# Designing a minibinder for the strand edge of a BolA protein

The binder covers an exposed β-strand edge and the neighboring helical surface of its target, a BolA family transcriptional regulator from Pseudomonadota.

Target sequence: MHQDEIIQRVLAEHPQATIDVAGADCNFEIQIVSENFAGQSLLQRQKGILGLFSDELRSGALHALTIKAKTPQEKDAESP

Starting binder, 81 residues: GNVFDFELEINNQFKNPKEFPNIDEVRVEPQGKDRLHMRFTTKDGRTLDARFRFKGGEIPLSDEAIDALFAAVIEEVARRQ

Modelled complex:
């Protein structure tokens, strides 16, 4: 599975998100910054993103997926 | 009668279920056809490792299954309090 496919699938649910993908060899780390996460618990955010890739996790097209899911406000609070 | 029949092993640095709102990231890694590893990491770097072994011989990852897996982790942490 390619980084571009990951980005496009997340953008379908989060059209205004900033998405950073790192990794290779079907082991990807994704940071998603989206206003759509506002009002969702961390677990709700994680479950929603995992659901987008469940087939690929089952098939082995993704070996592992690491997800950070934040609002822009939360992201700004972390940055200098 | 559970929808999913699994064994769960937890190794954790969490003190209680209230630490789940402080999770910074979750890593999900299938480990063969019937095992799943989830690592929850807090912003201050503490981790919880949940390892599932599914007795049905495959990893369930439907929306209902994902909900049940997360709930099982939270309940087990609560039970250890």
């Amino acid at each position: 599975m390619h980084q571009d496919e990951i980005i496009q699938r997340v953008l379908a649910e989060h059209p205004q998100a900033t998405i950073d993908v790192a990794g290779a060899d079907c082991n990807f780390e994704i940071q998603i910054v989206s206003e759509n996460f506002a009002g969702q618990s961390l677990l709700q955010r994680q479950k929603g993103i995992l659901g987008l890739f469940s087939d690929e996790l089952r098939s082995g097209a993704l070996h592992a997926l690491t997800i950070k899911a934040k609002t822009p406000q939360e992201k700004d609070a972390e940055s200098p | 009668g559970n929808v999913f029949d699994f064994e769960l092993e937890i190794n954790n640095q969490f003190k209680n279920p209230k630490e789940f709102p402080n999770i910074d990231e979750v890593r999900v890694e299938p480990q063969g056809k019937d095992r799943l590893h989830m690592r929850f990491t807090t912003k201050d770097g503490r981790t919880l490792d949940a390892r599932f072994r599914f007795k049905g011989g495959e990893i369930p990852l439907s929306d209902e299954a994902i909900d049940a897996l997360f709930a099982a982790v939270i309940e087990e942490v609560a039970r250890r309090q």

The binder's second strand pairs with the target's edge, Val26 and Val28 making backbone hydrogen bonds to target Ile67 and Leu65. Its second helix lies across target Leu43, Gln46, Lys47 and Leu50. All structures and outcomes here come from computation, not from experiment. Each mutant is built on the best design so far, the incumbent, and compared with it.

## The paired strands and their flanks

Does V26I with R27T cost us anything in binding?

Prediction: No, binding holds, and the starting design remains the incumbent. Ile26 keeps the backbone bond to target Ile67 and the contact with target Gln46. Thr27 adds a hydrogen bond to target Thr66, while binder Phe70 loses target Leu50. Both new side chains are β-branched, a shape that generally suits strands.

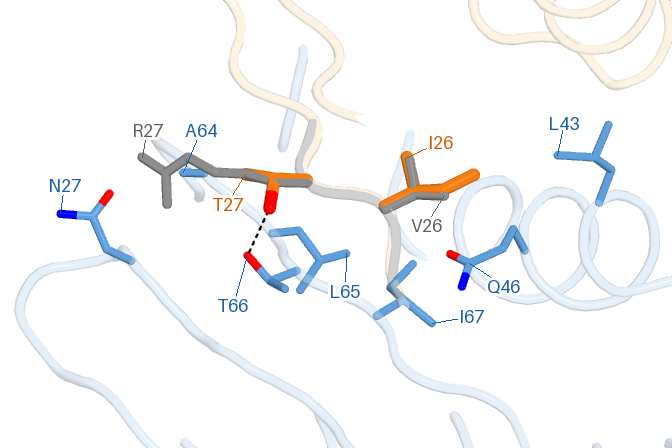
V26I and R27T near target Gln46, Thr66 and Ile67, with old side chains gray, new ones orange and target residues blue. Here and below, any dashes link polar atoms that lie close in one sampled model; a bond that most other predictions lack is treated as absent in the text.

Is the F20H, L61I mutant affinity-enhancing, affinity-reducing or neutral?

Prediction: Affinity-reducing. Position 20, in the binder's first helix, only grazes target Leu42 with either ring. In a binder loop, Ile61 retains leucine's contacts with target Ser54 and Leu57 and adds a backbone hydrogen bond to target Arg58. These contacts do not explain the decline.

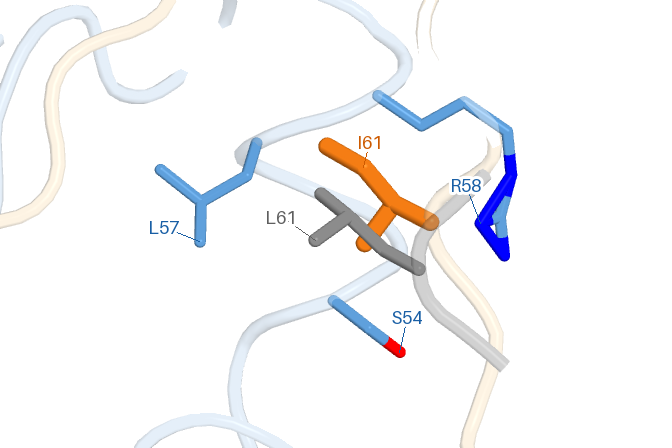
L61I beside target Ser54, Leu57 and Arg58.

True or false: combining E58S, I59N and F70W strengthens binding?

Prediction: False; binding is essentially unchanged. Binder loop positions 58 and 59 have little contact before or after. In the second helix, Trp70 keeps target Leu43 and Gln46 but trades target Lys47 and Leu50 for Leu42. Binder Leu61 also slips off target Ser54.

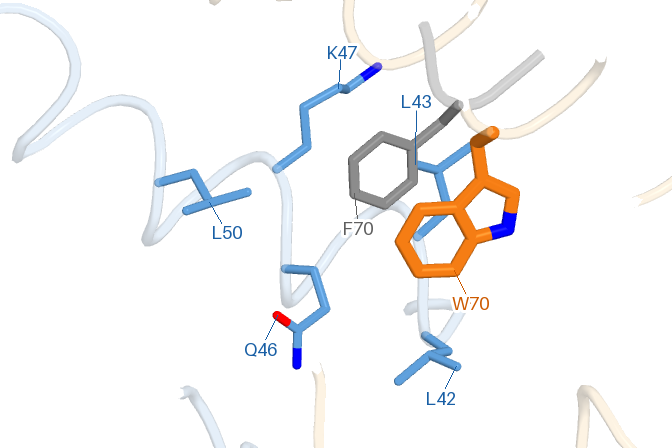
F70W among target Leu42, Leu43, Gln46, Lys47 and Leu50.

Do P21G and E25S cost us any binding?

Prediction: No, binding improves, and this mutant becomes the incumbent. Gly21, in the first helix, now brushes target Leu42, and binder Phe20 settles against target Leu43. On the strand, Ser25 keeps target Lys68 but leaves Thr66, while binder Asp24 and Asp67 lose their packing against target Lys68 and Lys47. Replacing rigid proline may let the helix sit better, though neither mutation is tested alone.

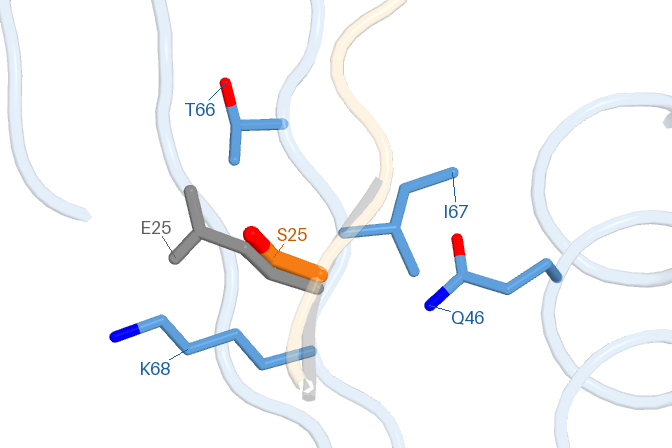
E25S near target Thr66, Ile67 and Lys68.

Would you class K18R with E29Q as enhancing, reducing or neutral for affinity?

Prediction: Neutral, so neither is kept. First-helix position 18 makes no lasting target contact with either basic residue. On the strand, Gln29 rests against target Ala64 as glutamate did, suggesting that this contact needs no charge.

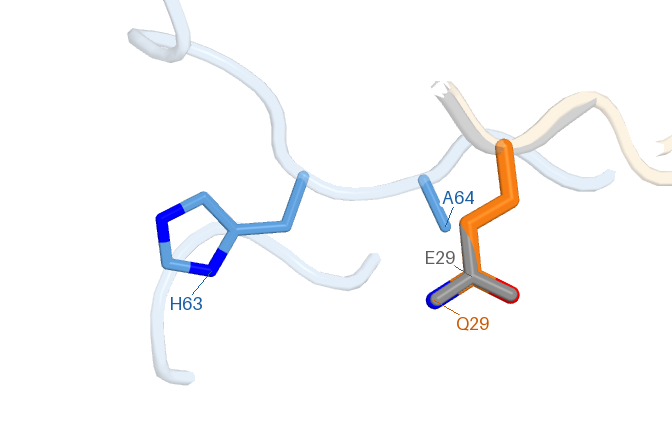
E29Q beside target His63 and Ala64.

## The loops and the rim of the interface

True or false: N22T with L61R strengthens binding?

Prediction: False; binding gets weaker. Binder loop position 22 skims target Leu42 either way. Leu61 lay against target Ser54 and Arg58, whereas Arg61 loses the serine and brings a positive charge close to that arginine. Repulsion is a plausible cause.

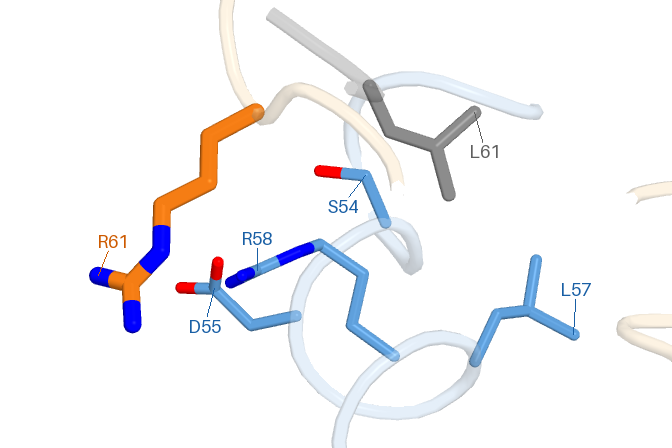
L61R near target Ser54, Asp55, Leu57 and Arg58.

Is there a binding cost to N2P, E29Q and L48A together?

Prediction: No, binding is gained, and all three enter the incumbent. Gln29 again preserves the contact with target Ala64. Binder positions 2, near the amino terminus, and 48, in the fourth strand, have no stable target contact, so the interface does not account for the gain. An effect on the binder's own fold is possible.

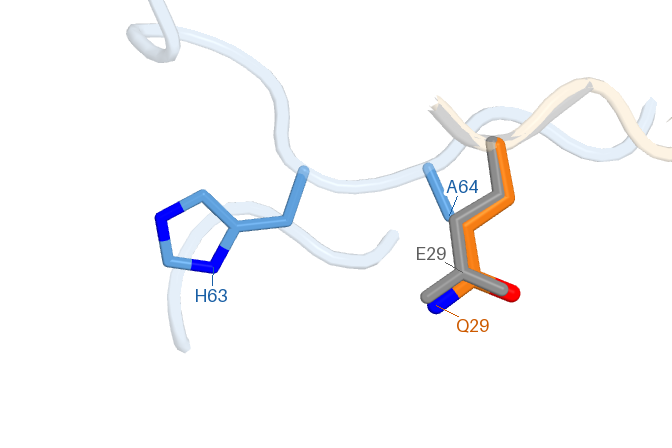
E29Q with target His63 and Ala64.

How would you classify I23T with I66V: affinity-enhancing, affinity-reducing or neutral?

Prediction: Affinity-reducing. Binder loop residue 23 loses its faint contact with target Leu43. In the second helix, the shorter Val66 still reaches target Lys47, but both it and binder Phe70 lose target Leu50. A new salt bridge from binder Lys43 to target Glu78 apparently cannot offset the thinner hydrophobic packing.

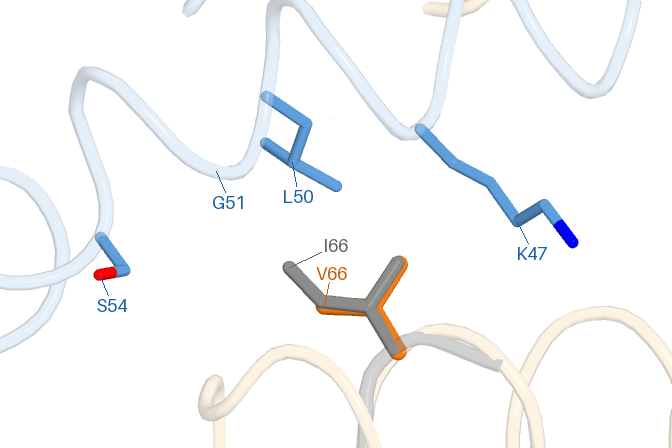
I66V near target Lys47 and Leu50.

True or false: G21P with S25E tightens binding?

Prediction: False; binding weakens. Restoring these starting residues brings back the contact between binder Glu25 and target Thr66, along with packing by binder Asp24 and Asp67. However, Pro21 no longer brushes target Leu42, and binder Phe20 leaves target Leu43. This supports the Gly21 and Ser25 pair and suggests that the kind of contact matters more than the quantity.

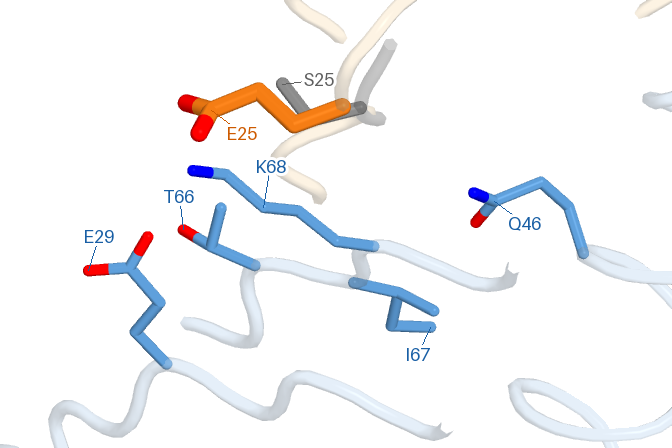
S25E near target Thr66, Ile67 and Lys68.

## The central strand and the second helix

Do F20R, V26S and R27K cost us binding?

Prediction: Yes, a great deal. Arg20 hardly reaches target Leu43, where phenylalanine packed. Ser26 keeps the backbone bond to target Ile67 and adds a hydrogen bond to target Gln46, while Lys27 stays on target Thr66. Losing two hydrophobic side chains probably outweighs the new bond, and serine also favors strands less than valine does.

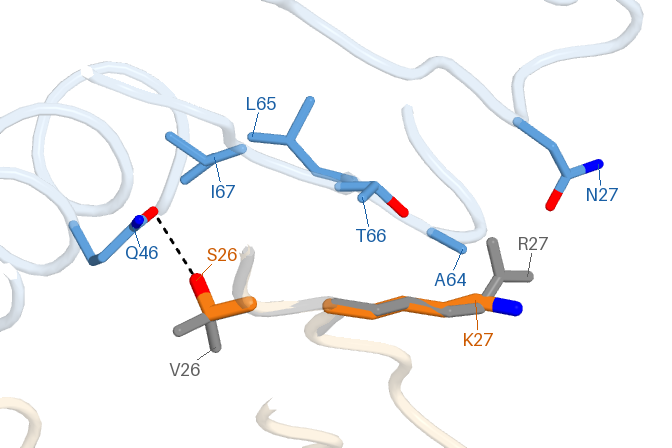
V26S and R27K opposite target Gln46, Thr66 and Ile67.

Does the R27T, E58Y, I66E mutant enhance affinity, reduce it or leave it alone?

Prediction: It reduces affinity sharply. Thr27 hydrogen-bonds to target Thr66, as in an earlier neutral mutant, and Tyr58 stays out of contact. Suspicion therefore falls on binder Glu66, which gains a hydrogen bond to target Ser54 but puts a charge where isoleucine covered target Leu50. Binder Leu61 and Phe70 also lose target Leu57 and Gln46, respectively.

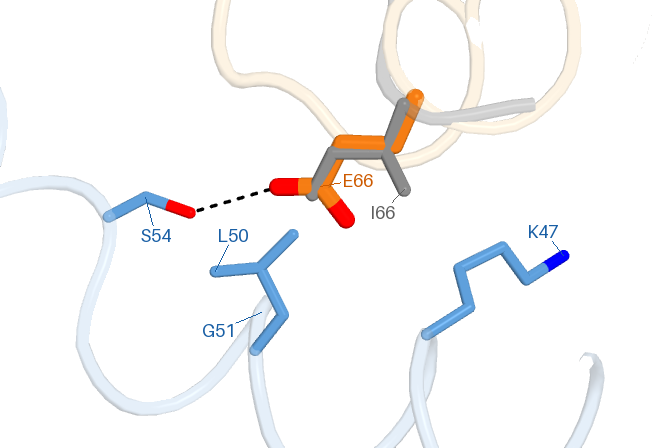
I66E beside target Lys47, Leu50 and Ser54.

True or false: I10L with K43L strengthens binding?

Prediction: False; binding stays about the same, and the incumbent stands. Neither binder position, 10 in the first strand or 43 in a loop, holds a target contact before or after. Elsewhere, binder Asp24 and Asp67 gain packing while Phe70 loses target Leu50.

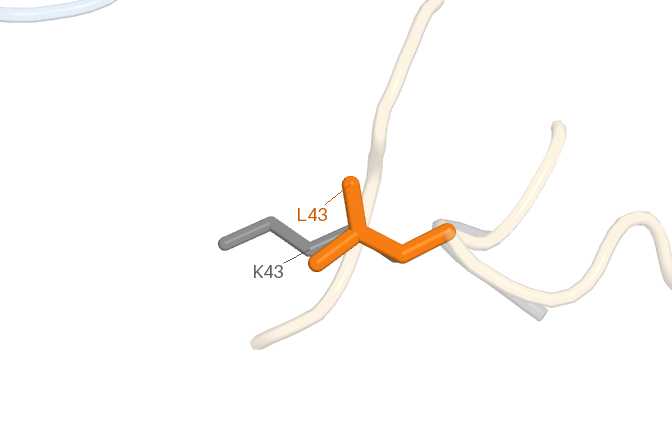
The binder's K43L mutation, with no target residue near enough to draw.

Do we give up any binding with R27Q and L61I?

Prediction: Yes, binding is weaker. Gln27 adds a hydrogen bond to target Thr66, and Ile61 keeps leucine's partners while adding a backbone bond to target Arg58. The contacts offer no clear reason. Both mutants containing L61I decline, hinting that this loop dislikes β-branching, although each carries another mutation.

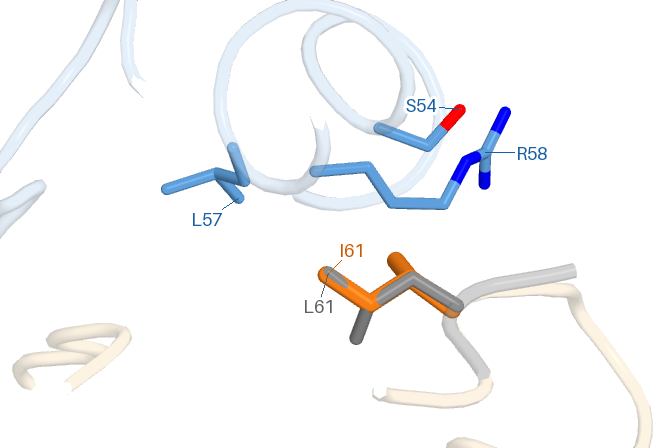
L61I against target Ser54, Leu57 and Arg58.

Is the combination V28E, E58W and L61E affinity-enhancing, affinity-reducing or neutral?

Prediction: Strongly affinity-reducing. Glu28 preserves the strand pairing but sets a carboxylate against target Leu50 and Leu57. Glu61 forms a salt bridge with target Arg58, yet abandons target Ser54 and Leu57 and approaches the target's negative Asp55. Binder Trp58 makes no steady contact, and binder Ile66 loses target Leu50. Burying charge in this nonpolar patch is probably expensive.

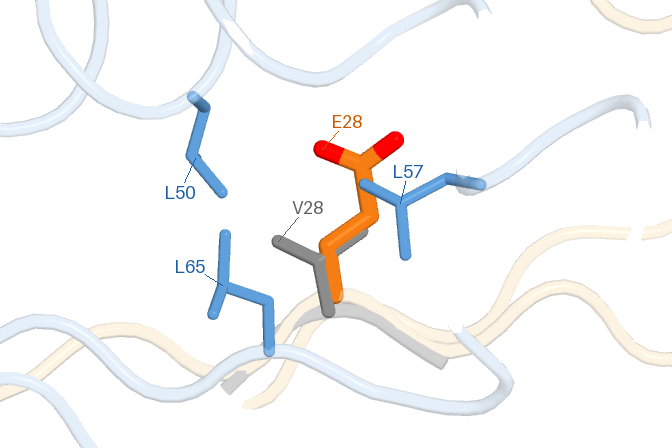
V28E near target Leu50, Leu57 and Leu65.

## Around the target's Leu42 and Leu43

True or false: F20Q, I23L and R27K together improve binding?

Prediction: False; binding declines. Leu23 now sits against target Leu42 and Lys27 retains target Thr66, but Gln20 only grazes target Leu42 and Leu43. Binder Leu61 also loses target Leu57. The missing aromatic ring at position 20 is a likely contributor.

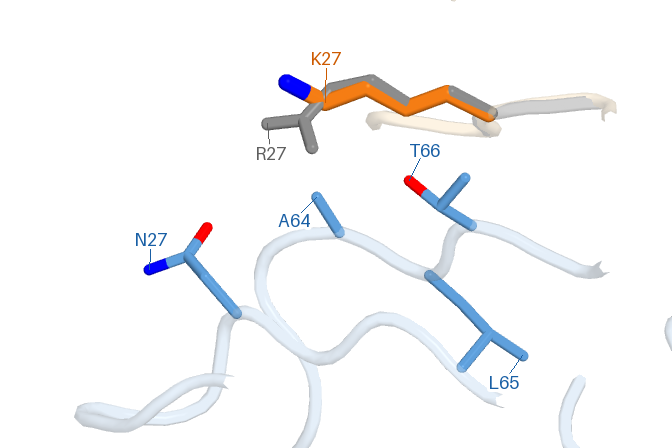
R27K near target Asn27, Ala64 and Thr66.

Do F20K, V26L and F70W carry a cost in binding?

Prediction: Yes, binding is reduced. Leu26 keeps valine's contacts, and Trp70 shifts toward target Leu42 as it did in a neutral mutant. This time, binder Lys20, Phe40 and Ile74 all lose target Leu43. Uncovering that leucine may outweigh the packing gained by binder Ile23, Asp24 and Asp67.

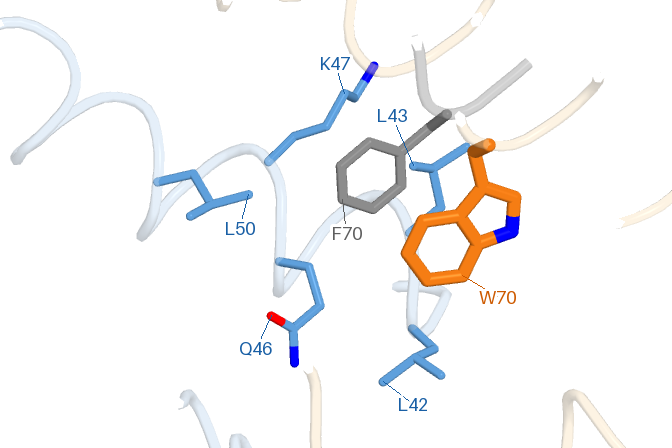
F70W beside target Leu42, Leu43, Gln46, Lys47 and Leu50.

Which label fits E58V, F70I and I74M: affinity-enhancing, affinity-reducing or neutral?

Prediction: Affinity-reducing, by a wide margin. Binder Phe70 spanned target Leu43, Gln46, Lys47 and Leu50, whereas Ile70 scarcely reaches the first of these. Met74, a helical turn along, keeps target Leu43, and Val58 remains out of contact. Loss of the ring is thus the likeliest explanation.

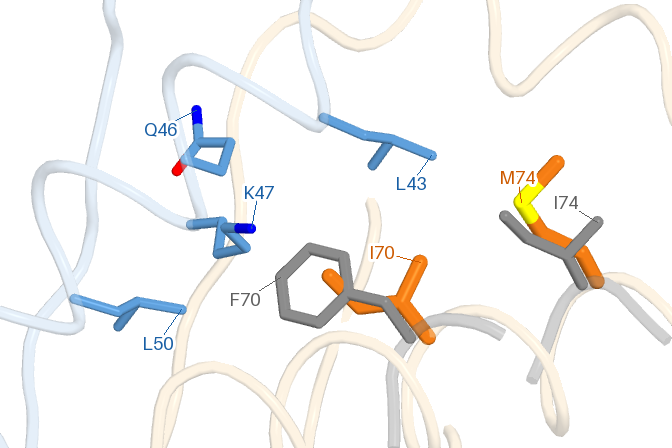
F70I and I74M facing target Leu43, Gln46, Lys47 and Leu50.

True or false: the I23V, D24L, P30L mutant binds more strongly?

Prediction: False; it binds more weakly. Val23 packs against target Leu43, and Leu30 keeps target Leu57 while adding a backbone bond to target His63. At the strand's other end, Leu24 forfeits aspartate's salt bridge to target Lys68. That loss may dominate, even though a like-charge approach to target Glu78 disappears too.

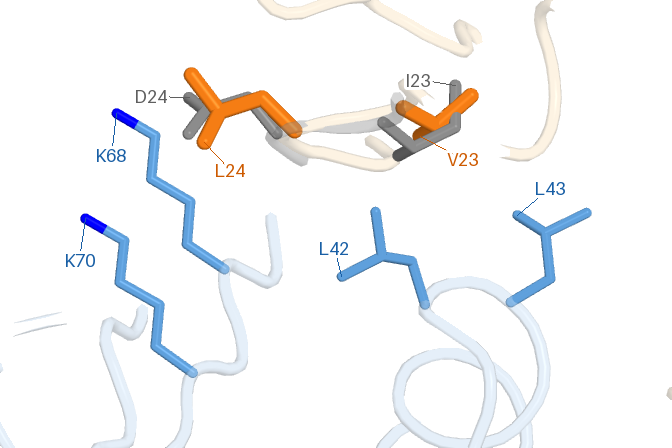
D24L and I23V near target Leu42, Leu43, Lys68 and Lys70.

Does Q29M with F40Y cost us anything in binding?

Prediction: No, binding holds, and the incumbent stays. Met29 lies on target Ala64 as glutamine did, and Tyr40, in the third strand, keeps an aromatic ring on target Leu43. Binder Val28 and Asp67 gain packing, while Phe70 loses target Leu50.

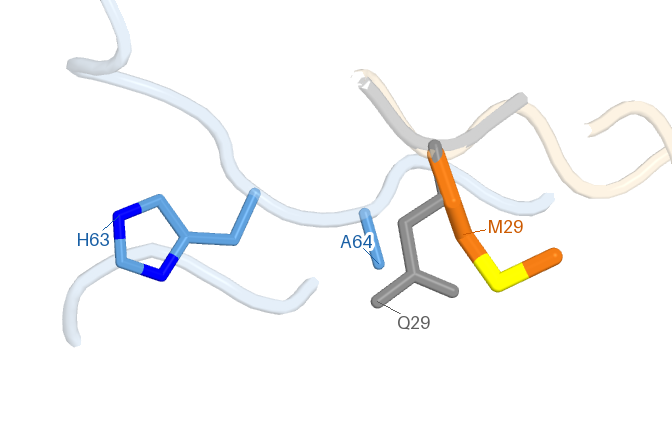
Q29M beside target His63 and Ala64.

## The whole interface

The best design carries N2P, P21G, E25S, E29Q and L48A. It is predicted to bind far better than the start, and its interface is modelled with confidence.

Final sequence: GPVFDFELEINNQFKNPKEFGNIDSVRVQPQGKDRLHMRFTTKDGRTADARFRFKGGEIPLSDEAIDALFAAVIEEVARRQ

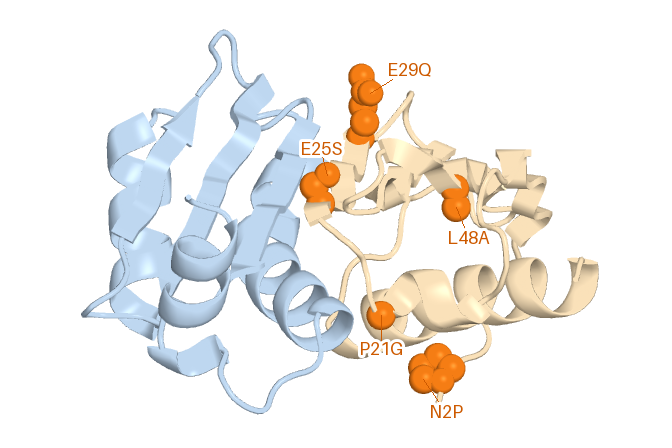
The final complex, with the target pale blue, the binder pale orange and side chains that differ from the start as orange spheres.

Because the mutations come in groups, preferences at single positions are inferences. The predictions favor a binder strand paired with target Leu65 and Ile67, with nonpolar side chains at binder positions 26 and 28 and Asp24 near target Lys68. They favor Gly21 together with Ser25. Binder position 29 accepts glutamate, glutamine or methionine, and the group of Pro2, Gln29 and Ala48 helps for reasons the contacts do not reveal.

Beside the strand, the predictions favor covering the target's leucines. Binder Phe20, an aromatic residue at 40 and Ile74 surround target Leu43. Binder Val28 and Ile66 cover target Leu50, an aromatic ring at binder position 70 lies along that same helix, and binder Leu61 meets target Ser54, Leu57 and Arg58.

The predictions disfavor polar or charged replacements at binder positions 20, 26, 28, 61 and 66, as well as isoleucine at 61, smaller side chains at 66 or 70, and removal of Asp24. On this surface, a new hydrogen bond or salt bridge is not expected to repay the loss of a well-fitted hydrophobic side chain.